# Fitting a minibinder to a ricin B lectin domain protein

How does a small protein grip a greasy helix? The site on this target, a ricin B lectin domain-containing protein from Actinomycetes, is a run of leucines, alanines and phenylalanine with arginines at one end. Nonpolar surfaces reward a close fit but offer few directional bonds to hold a partner in register.

Target: MRPATRLFSTAMALLCAVPTLLFTGTDAASAQPTAAKTALSVRHFYNDRFQRCLDADTNTGGNGGVVQLWDCGPWNQQDWDVRPDGSLYNLRFQRCLDADINTGGNGGVVQLWDCGPWNQQQWVLRPDGSVYNVRFQRCLDADINTGNHNGGKVQLWDCGPWNQQWWH

Starting binder, with 79 residues and four helices: SDEVRAVEDEIDRMLEELRDMVRRGEGSLEEQRRRIKEIYYKAFRLLGLSEEQARATSEIHFRNATREEIAGILEEVFA

In silico complex, binder last:
């Protein structure tokens, strides 16, 4: 097999990588077919620019709950189930990542909300690591002005080739 | 297509050169990083990413690559 052909397999894996599998120690104990299925659907979203994870603030976990950057850890407010319908379900608060319909432009609010069939809760995980909102045609973005600390703002913004929009 | 095959052939050549460099202990880590980034840039382009996306994705994955990570990729690719 040509080296280039093997390289394409590795390149595809980088586009589809699920790095959070190694953070959940309990998955190893149940790693047979169930763990592999869980590993493919439940993950962290690691922001490459700020080296922090997508985090549901534990003080505001209801509808309108704050979604932020926080130091990556083994906590289930950072565990997101990537569902086939395009929703991103937060395991701690049993709510979905939601683009607030009242603020859908650049700087638009990203929050927790009860899961529903609405396209503001439909996200496309693109090969470049961006997370695209179907309703507002914008990407999940770590605000560059606040991302250097815990509690950094996560928002909608025009999709671009910037590492604050890369979520691995 | 002929264009796709030409890029694949160039990728093979770039991979062979990088492997030889790594085996001989040659090149700074920054040079090895530069080479692996360009190789994956070309691969991402063939997978359909735009120039901007392919460049950004290559940078994200390899700007902090270690010598061990680069060597491990080459072992897998030439297995």
């Amino acid at each position: 097999m040509r080296p280039a052909t093997r390289l394409f397999s590795t390149a595809m894996a980088l586009l589809c990588a699920v790095p959070t599998l190694l953070f959940t120690g309990t998955d190893a104990a149940s790693a047979q077919p169930t763990a592999a299925k869980t590993a493919l659907s439940v993950r962290h979203f690691y922001n490459d620019r700020f080296q922090r994870c997508l985090d549901a603030d534990t003080n505001t976990g209801g509808n309108g709950g704050v979604v932020q950057l926080w130091d990556c850890g083994p906590w289930n407010q950072q565990d997101w189930d990537v569902r086939p319908d395009g929703s991103l379900y937060n395991l701690r608060f049993q709510r979905c990542l939601d683009a607030d319909i009242n603020t859908g432009g650049n700087g638009g609010v990203v929050q927790l909300w009860d899961c529903g069939p609405w396209n503001q809760q439909q996200w496309v995980l693109r090969p470049d690591g961006s997370v695209y909102n179907v309703r507002f045609q914008r990407c999940l973005d770590a605000d560059i002005n606040t991302g250097n600390h815990n509690g950094g703002k996560v928002q909608l913004w025009d999709c671009g080739p910037w590492n604050q929009q890369w979520w691995h | 297509s002929d264009e796709v095959r030409a890029v694949e052939d160039e990728i093979d050549r770039m991979l062979e050169e990088l492997r030889d460099m790594v085996r001989r202990g040659e090149g700074s880590l920054e040079e090895q990083r530069r080479r692996i980034k360009e190789i994956y840039y070309k691969a991402f382009r063939l997978l359909g990413l735009s120039e901007e996306q392919a460049r950004a994705t290559s940078e994200i994955h390899f700007r902090n690559a270690t010598r061990e990570e680069i060597a491990g990729i080459l072992e897998e690719v030439f297995a």

All structures are models, and every gain, loss or tie in binding is computed, not measured. Each trial modifies the current lead, the best design so far. Residues belong to the binder unless marked as the target's.

## The central helices and the binder's tail

Trial 1. E52, on helix 3, has no steady target contact. Is E52Y likely to hurt the interaction?

Prediction: No, it probably stays about the same. The pose shifts and the tyrosine meets target P74, apparently too small a foothold to matter. The swap is set aside.

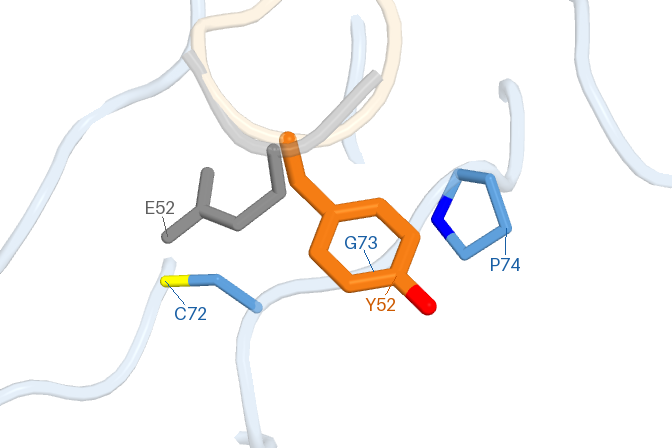
E52Y near target C72, G73 and P74, with the old side chain gray, the new one orange and target residues blue. Throughout, dashed lines are the polar contacts of just the one model drawn; the text counts only contacts that most of the models share.

Trial 2. Y40 lies against target L7, T10, A11 and L14 and hydrogen-bonds to T10. F44 covers target A11, L14 and L15, and F78 rests on target P3. Would Y40F, F44I and F78Y improve on the current lead?

Prediction: No, a setback, with no reliable placement of the binder. Losing a hydrogen-bonding hydroxyl at 40 or a broad ring at 44 could be responsible, but the swaps cannot be separated.

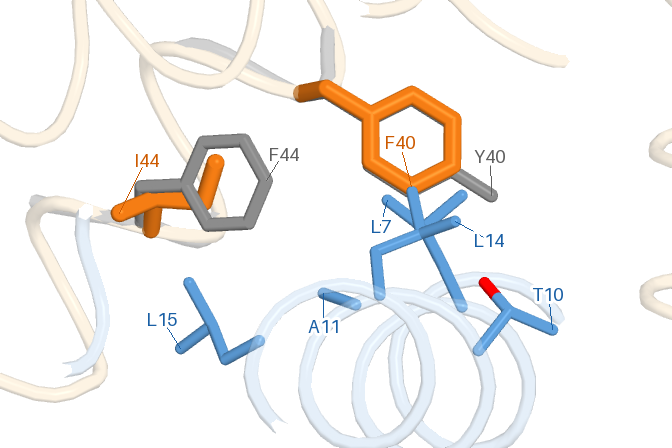
Y40F and F44I on the earlier pose, beside target L7, T10, A11, L14 and L15.

Trial 3. E52 has no steady partner, H61 touches target L14, and the backbone of A79 hydrogen-bonds to target R6. Is complex formation favored or disfavored by E52Y, H61F and A79V?

Prediction: Neither, so the starting design stays. F61 and V79 keep the old contacts, while Y52 now finds target L40. As the pose shifts, V77 trades target P3 for R6. The changes seem to rearrange the interface without adding much.

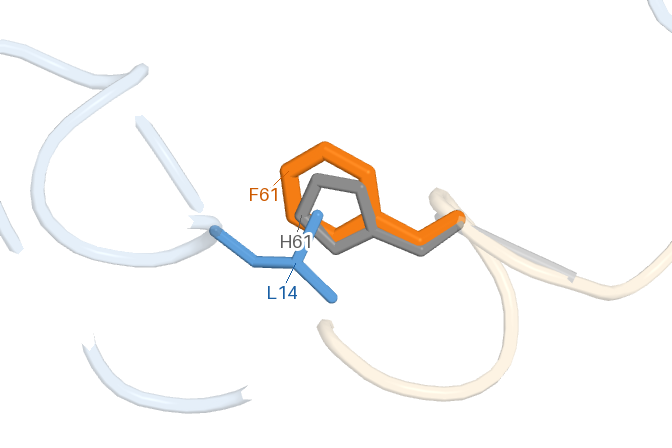
H61F beside target L14.

Trial 4. L46, on helix 2, sits against target F8. What is the binding consequence of L46I?

Prediction: Essentially unaltered binding, and the swap is dropped. Isoleucine also reaches target F8, and in a shifted pose V77 again moves from target P3 to R6. Either branched hydrocarbon seems to serve equally here.

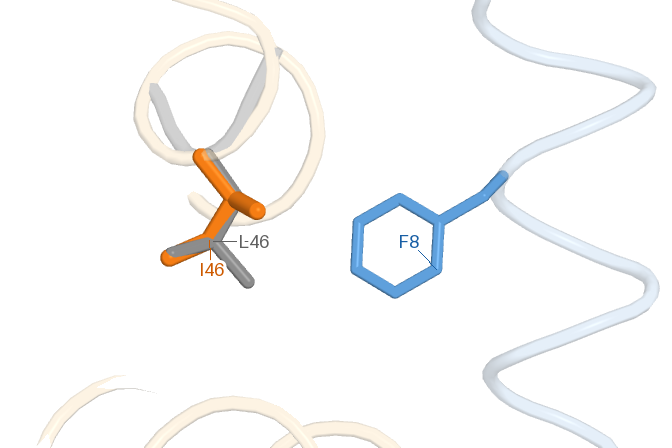
L46I beside target F8.

Trial 5. F44 spans target A11, L14 and L15. Does F44Y show enhanced affinity over the current lead?

Prediction: No, diminished, and the model cannot settle on a pose. Only a hydroxyl is added, which plausibly crowds this nonpolar patch or is buried without a partner.

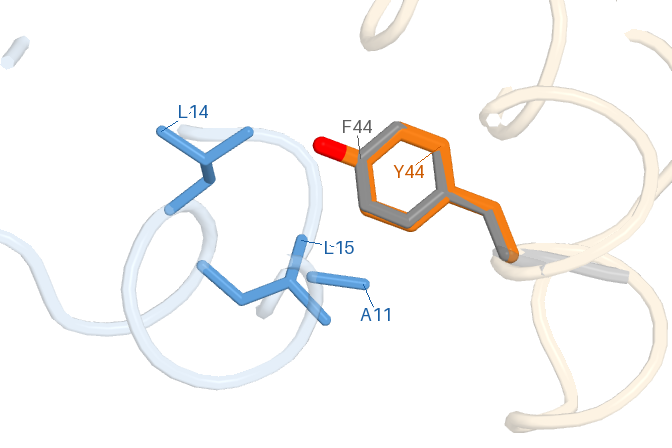
F44Y on the earlier pose, beside target A11, L14 and L15.

## Helix 3 and its neighbors

Trial 6. I39 touches target L7, H61 touches target L14, and R63, in the loop after helix 3, has no steady contact. What do I39L, H61F and R63Y do to binding?

Prediction: Binding becomes stronger, and this variant becomes the current lead. The pose shifts, yet L39 and F61 keep the same partners and Y63 has no steady one. Phenylalanine may suit a leucine neighbor better than polar histidine does, but H61F was also in the tie of trial 3. The contacts do not identify a cause.

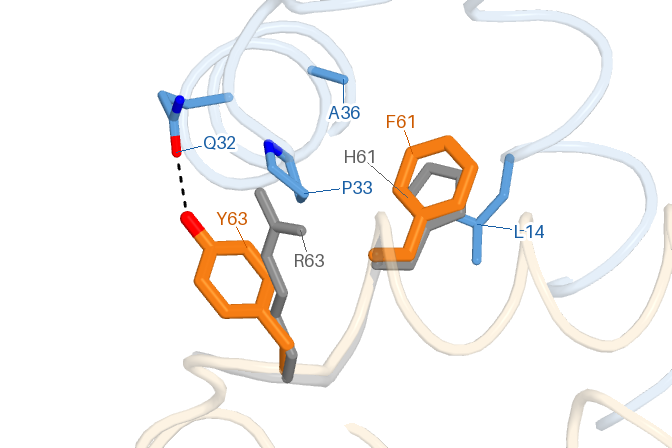
H61F and R63Y with target L14, Q32, P33 and A36.

Trial 7. L46 leans on target F8, while E52 still lacks a partner. Are L46G and E52Y likely to hurt the interaction?

Prediction: No, they should help greatly, and both carry forward. G46 only grazes target F8, but the pose shifts and helix 3 engages a second surface, formed by strands and loops. Y52 lies across target P84, D85, G86, Q122, W123 and V124 and hydrogen-bonds to the W123 backbone. A56 and I60 reach target V124, and E59 forms a salt bridge with target R126.

Tyrosine suits such a mixed surface, offering a flat ring and a polar tip. Yet E52Y achieved little in trials 1 and 3, so it probably needs the room left by glycine, the swaps of trial 6, or both.

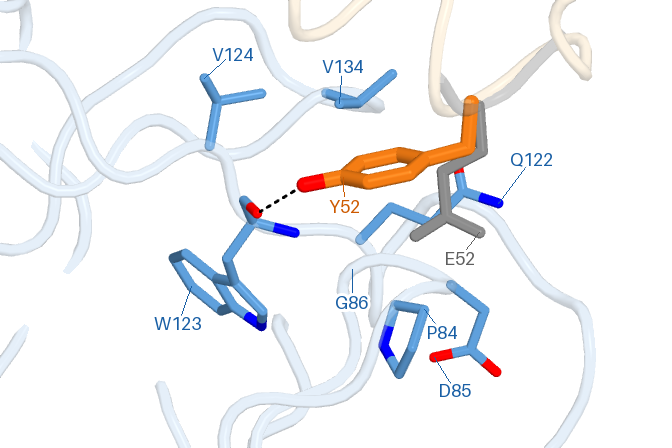
E52Y with target P84, D85, G86, Q122, W123, V124 and V134.

Trial 8. In the current lead, Y63 now rests on target R126, P127 and D128 and hydrogen-bonds to the D128 backbone. Would reverting it with Y63R be an improvement?

Prediction: No, a large setback. Arginine finds no steady partner, the pose shifts, and Y52 loses target P84, D85 and G86. This single swap suggests that Y63, which stays, helps hold helix 3 on the second surface.

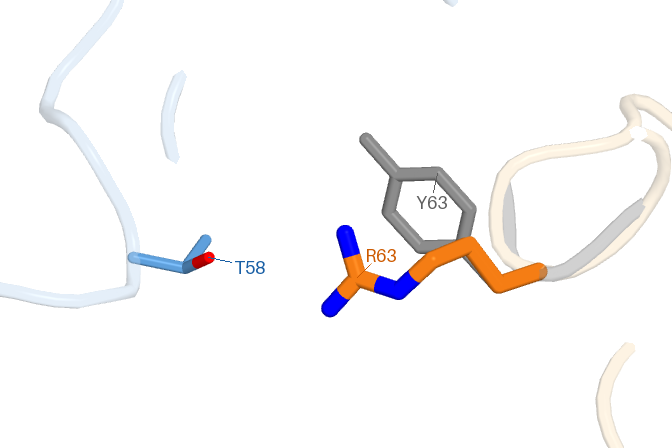
Y63R with target T58.

Trial 9. R55, on helix 3, touches target V134. Is complex formation favored or disfavored by R55E?

Prediction: Favored, and the swap joins the current lead. Glutamate touches the same valine, so the contacts do not explain the gain. A negative charge might sit better on a helix that faces target R126, but E55 forms no salt bridge with the target.

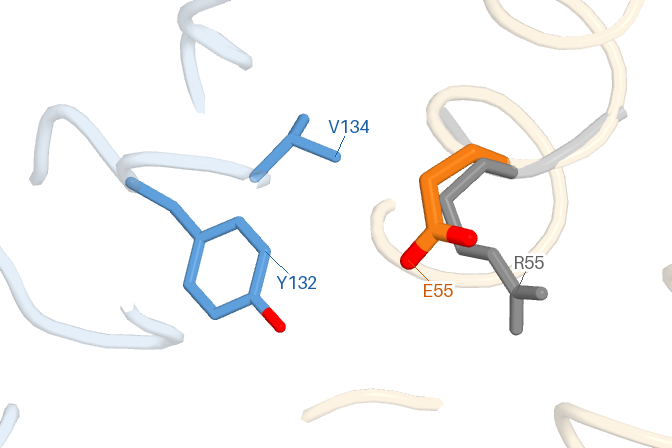
R55E beside target Y132 and V134.

Trial 10. Q53 hydrogen-bonds to the backbone of target P84, E55 touches target V134, and A56 sits against target V124. What is the binding consequence of Q53I, E55I and A56M?

Prediction: Sharply reduced binding, so none is kept. The pose shifts, neither isoleucine has a steady contact, and M56 merely brushes target L21 and V42. Y52 loses target Q122 and its bond to W123, and E59 no longer lies against target R126. Isoleucine cannot replace glutamine's hydrogen bond, and methionine may be too long for alanine's space, though neither effect is isolated.

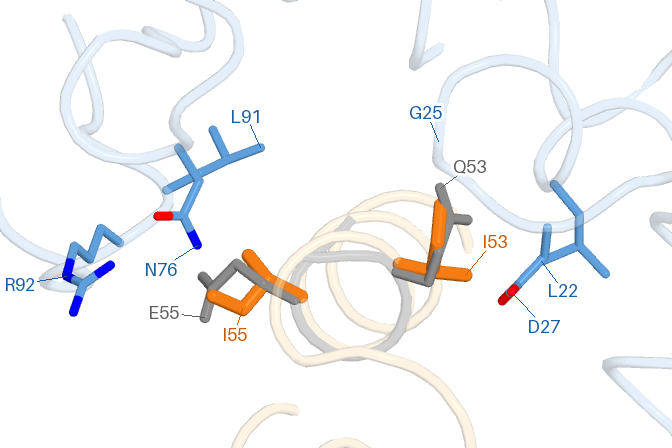
Q53I and E55I with target L22, G25, D27, N76, L91 and R92.

## The face that meets the target helix, and its borders

Trial 11. F44 now covers target A11 and L15, and F78 rests on target P3. Does the variant with F44M and F78L show enhanced affinity?

Prediction: No, greatly diminished, with no dependable pose. Both replacements are nonpolar, which suggests that ring shape matters at one or both positions. The phenylalanines stay.

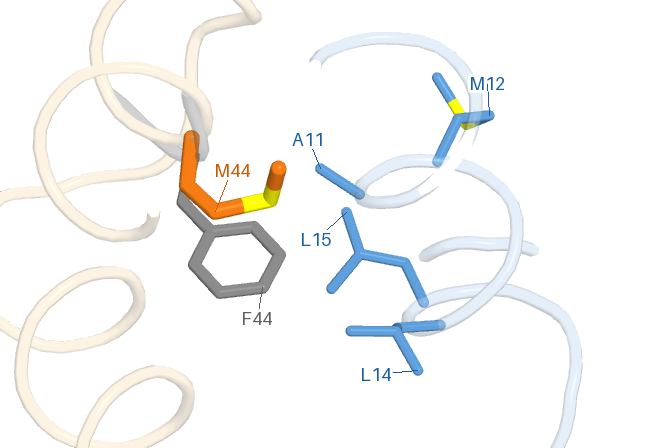
F44M on the earlier pose, beside target A11, M12, L14 and L15.

Trial 12. E8 touches target A4 and holds target R2 through a salt bridge and a backbone hydrogen bond. G48 has no steady contact, and L49 touches target L15. What do E8G, G48W and L49T do to binding?

Prediction: Binding becomes much weaker, and the placement is uncertain. Glycine cannot form the salt bridge and may loosen helix 1, while the other swaps could distort the loop after helix 2. All are dropped.

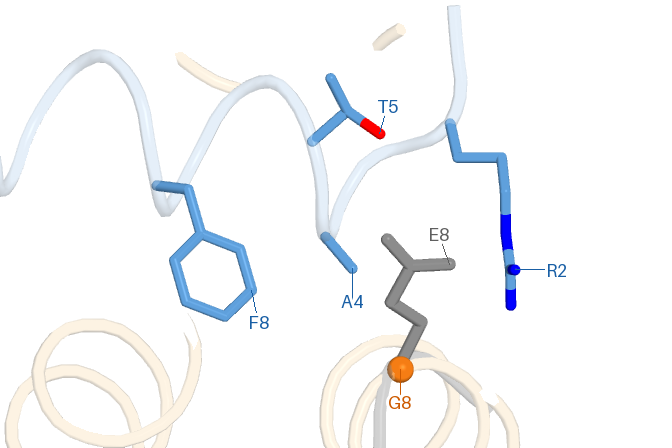
E8G on the earlier pose, beside target R2, A4, T5 and F8.

Trial 13. The binder's L15 lies on target P3 and L7, K42 grazes target F8, and E55 touches target V134. Are L15I, K42N and E55P likely to hurt the interaction?

Prediction: Yes, badly, and no trustworthy pose emerges. Proline within helix 3 is a natural suspect because it interrupts backbone hydrogen bonding, but the other swaps may contribute. The current lead stands.

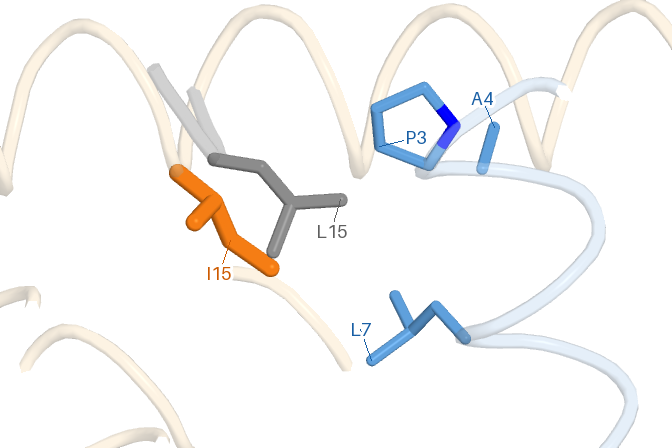
L15I on the earlier pose, beside target P3, A4 and L7.

Trial 14. G48 makes no steady contact, whereas E59 lies against target V124, R126 and Y132 and pairs its charge with R126. Would G48Y and E59L improve on the current lead?

Prediction: No, a large setback, without a credible pose. Leucine cannot keep the salt bridge. As in trial 12, a bulky ring also replaces a loop glycine, so either swap could be at fault.

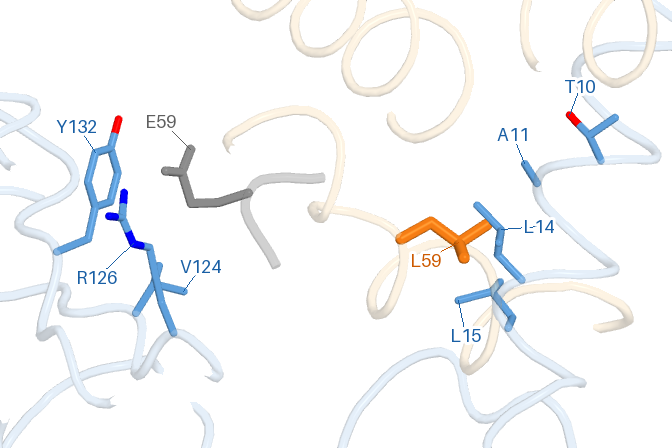
E59L on the earlier pose, with target residues including V124, R126 and Y132.

Trial 15. Y40 lies along the target helix and hydrogen-bonds to its T10, while Y63 rests on target R126 to D128 and bonds to the D128 backbone. Is complex formation favored or disfavored by Y40F and Y63P?

Prediction: Strongly disfavored, and the binder has no well-defined position. Both tyrosines remain in the current lead. Trial 8 suggests that losing Y63 could suffice, leaving the worth of the Y40 hydroxyl unresolved.

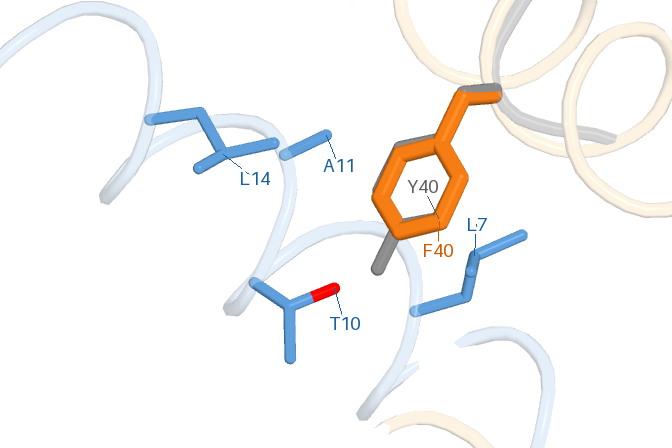
Y40F on the earlier pose, beside target L7, T10, A11 and L14.

## The whole interface

The best design comes from trial 9 and carries I39L, L46G, E52Y, R55E, H61F and R63Y. It is predicted to bind far better than the start, with a confidently modelled interface.

Final binder: SDEVRAVEDEIDRMLEELRDMVRRGEGSLEEQRRRIKELYYKAFRGLGLSEYQAEATSEIFFYNATREEIAGILEEVFA

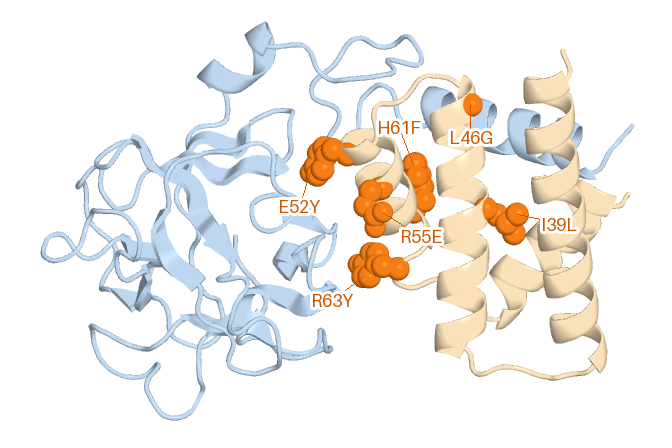
The final complex, with the target pale blue, the binder pale orange and side chains that differ from the start as orange spheres.

What does this target want? The predictions favor a binder that spans two surfaces. Along the target helix, they favor nonpolar side chains at binder positions 15, 39, 47, 49, 61, 62 and 78, with tyrosine at 40 and phenylalanine at 44. Acidic E8, D9 and D12 pair with target R2.

On the strands and loops, they favor tyrosines at 52 and 63 that bond to the target backbone, with Y52 succeeding in the company of G46. Between the tyrosines lie a hydrogen-bonding Q53, a small A56 and an acidic E59 facing target R126, and glutamate is preferred to arginine at 55.

Single swaps argue against tyrosine at 44 and arginine at 63. Combined swaps argue, less conclusively, against removing the salt bridges, adding bulk at 48 or 56, and placing proline at 55 or 63.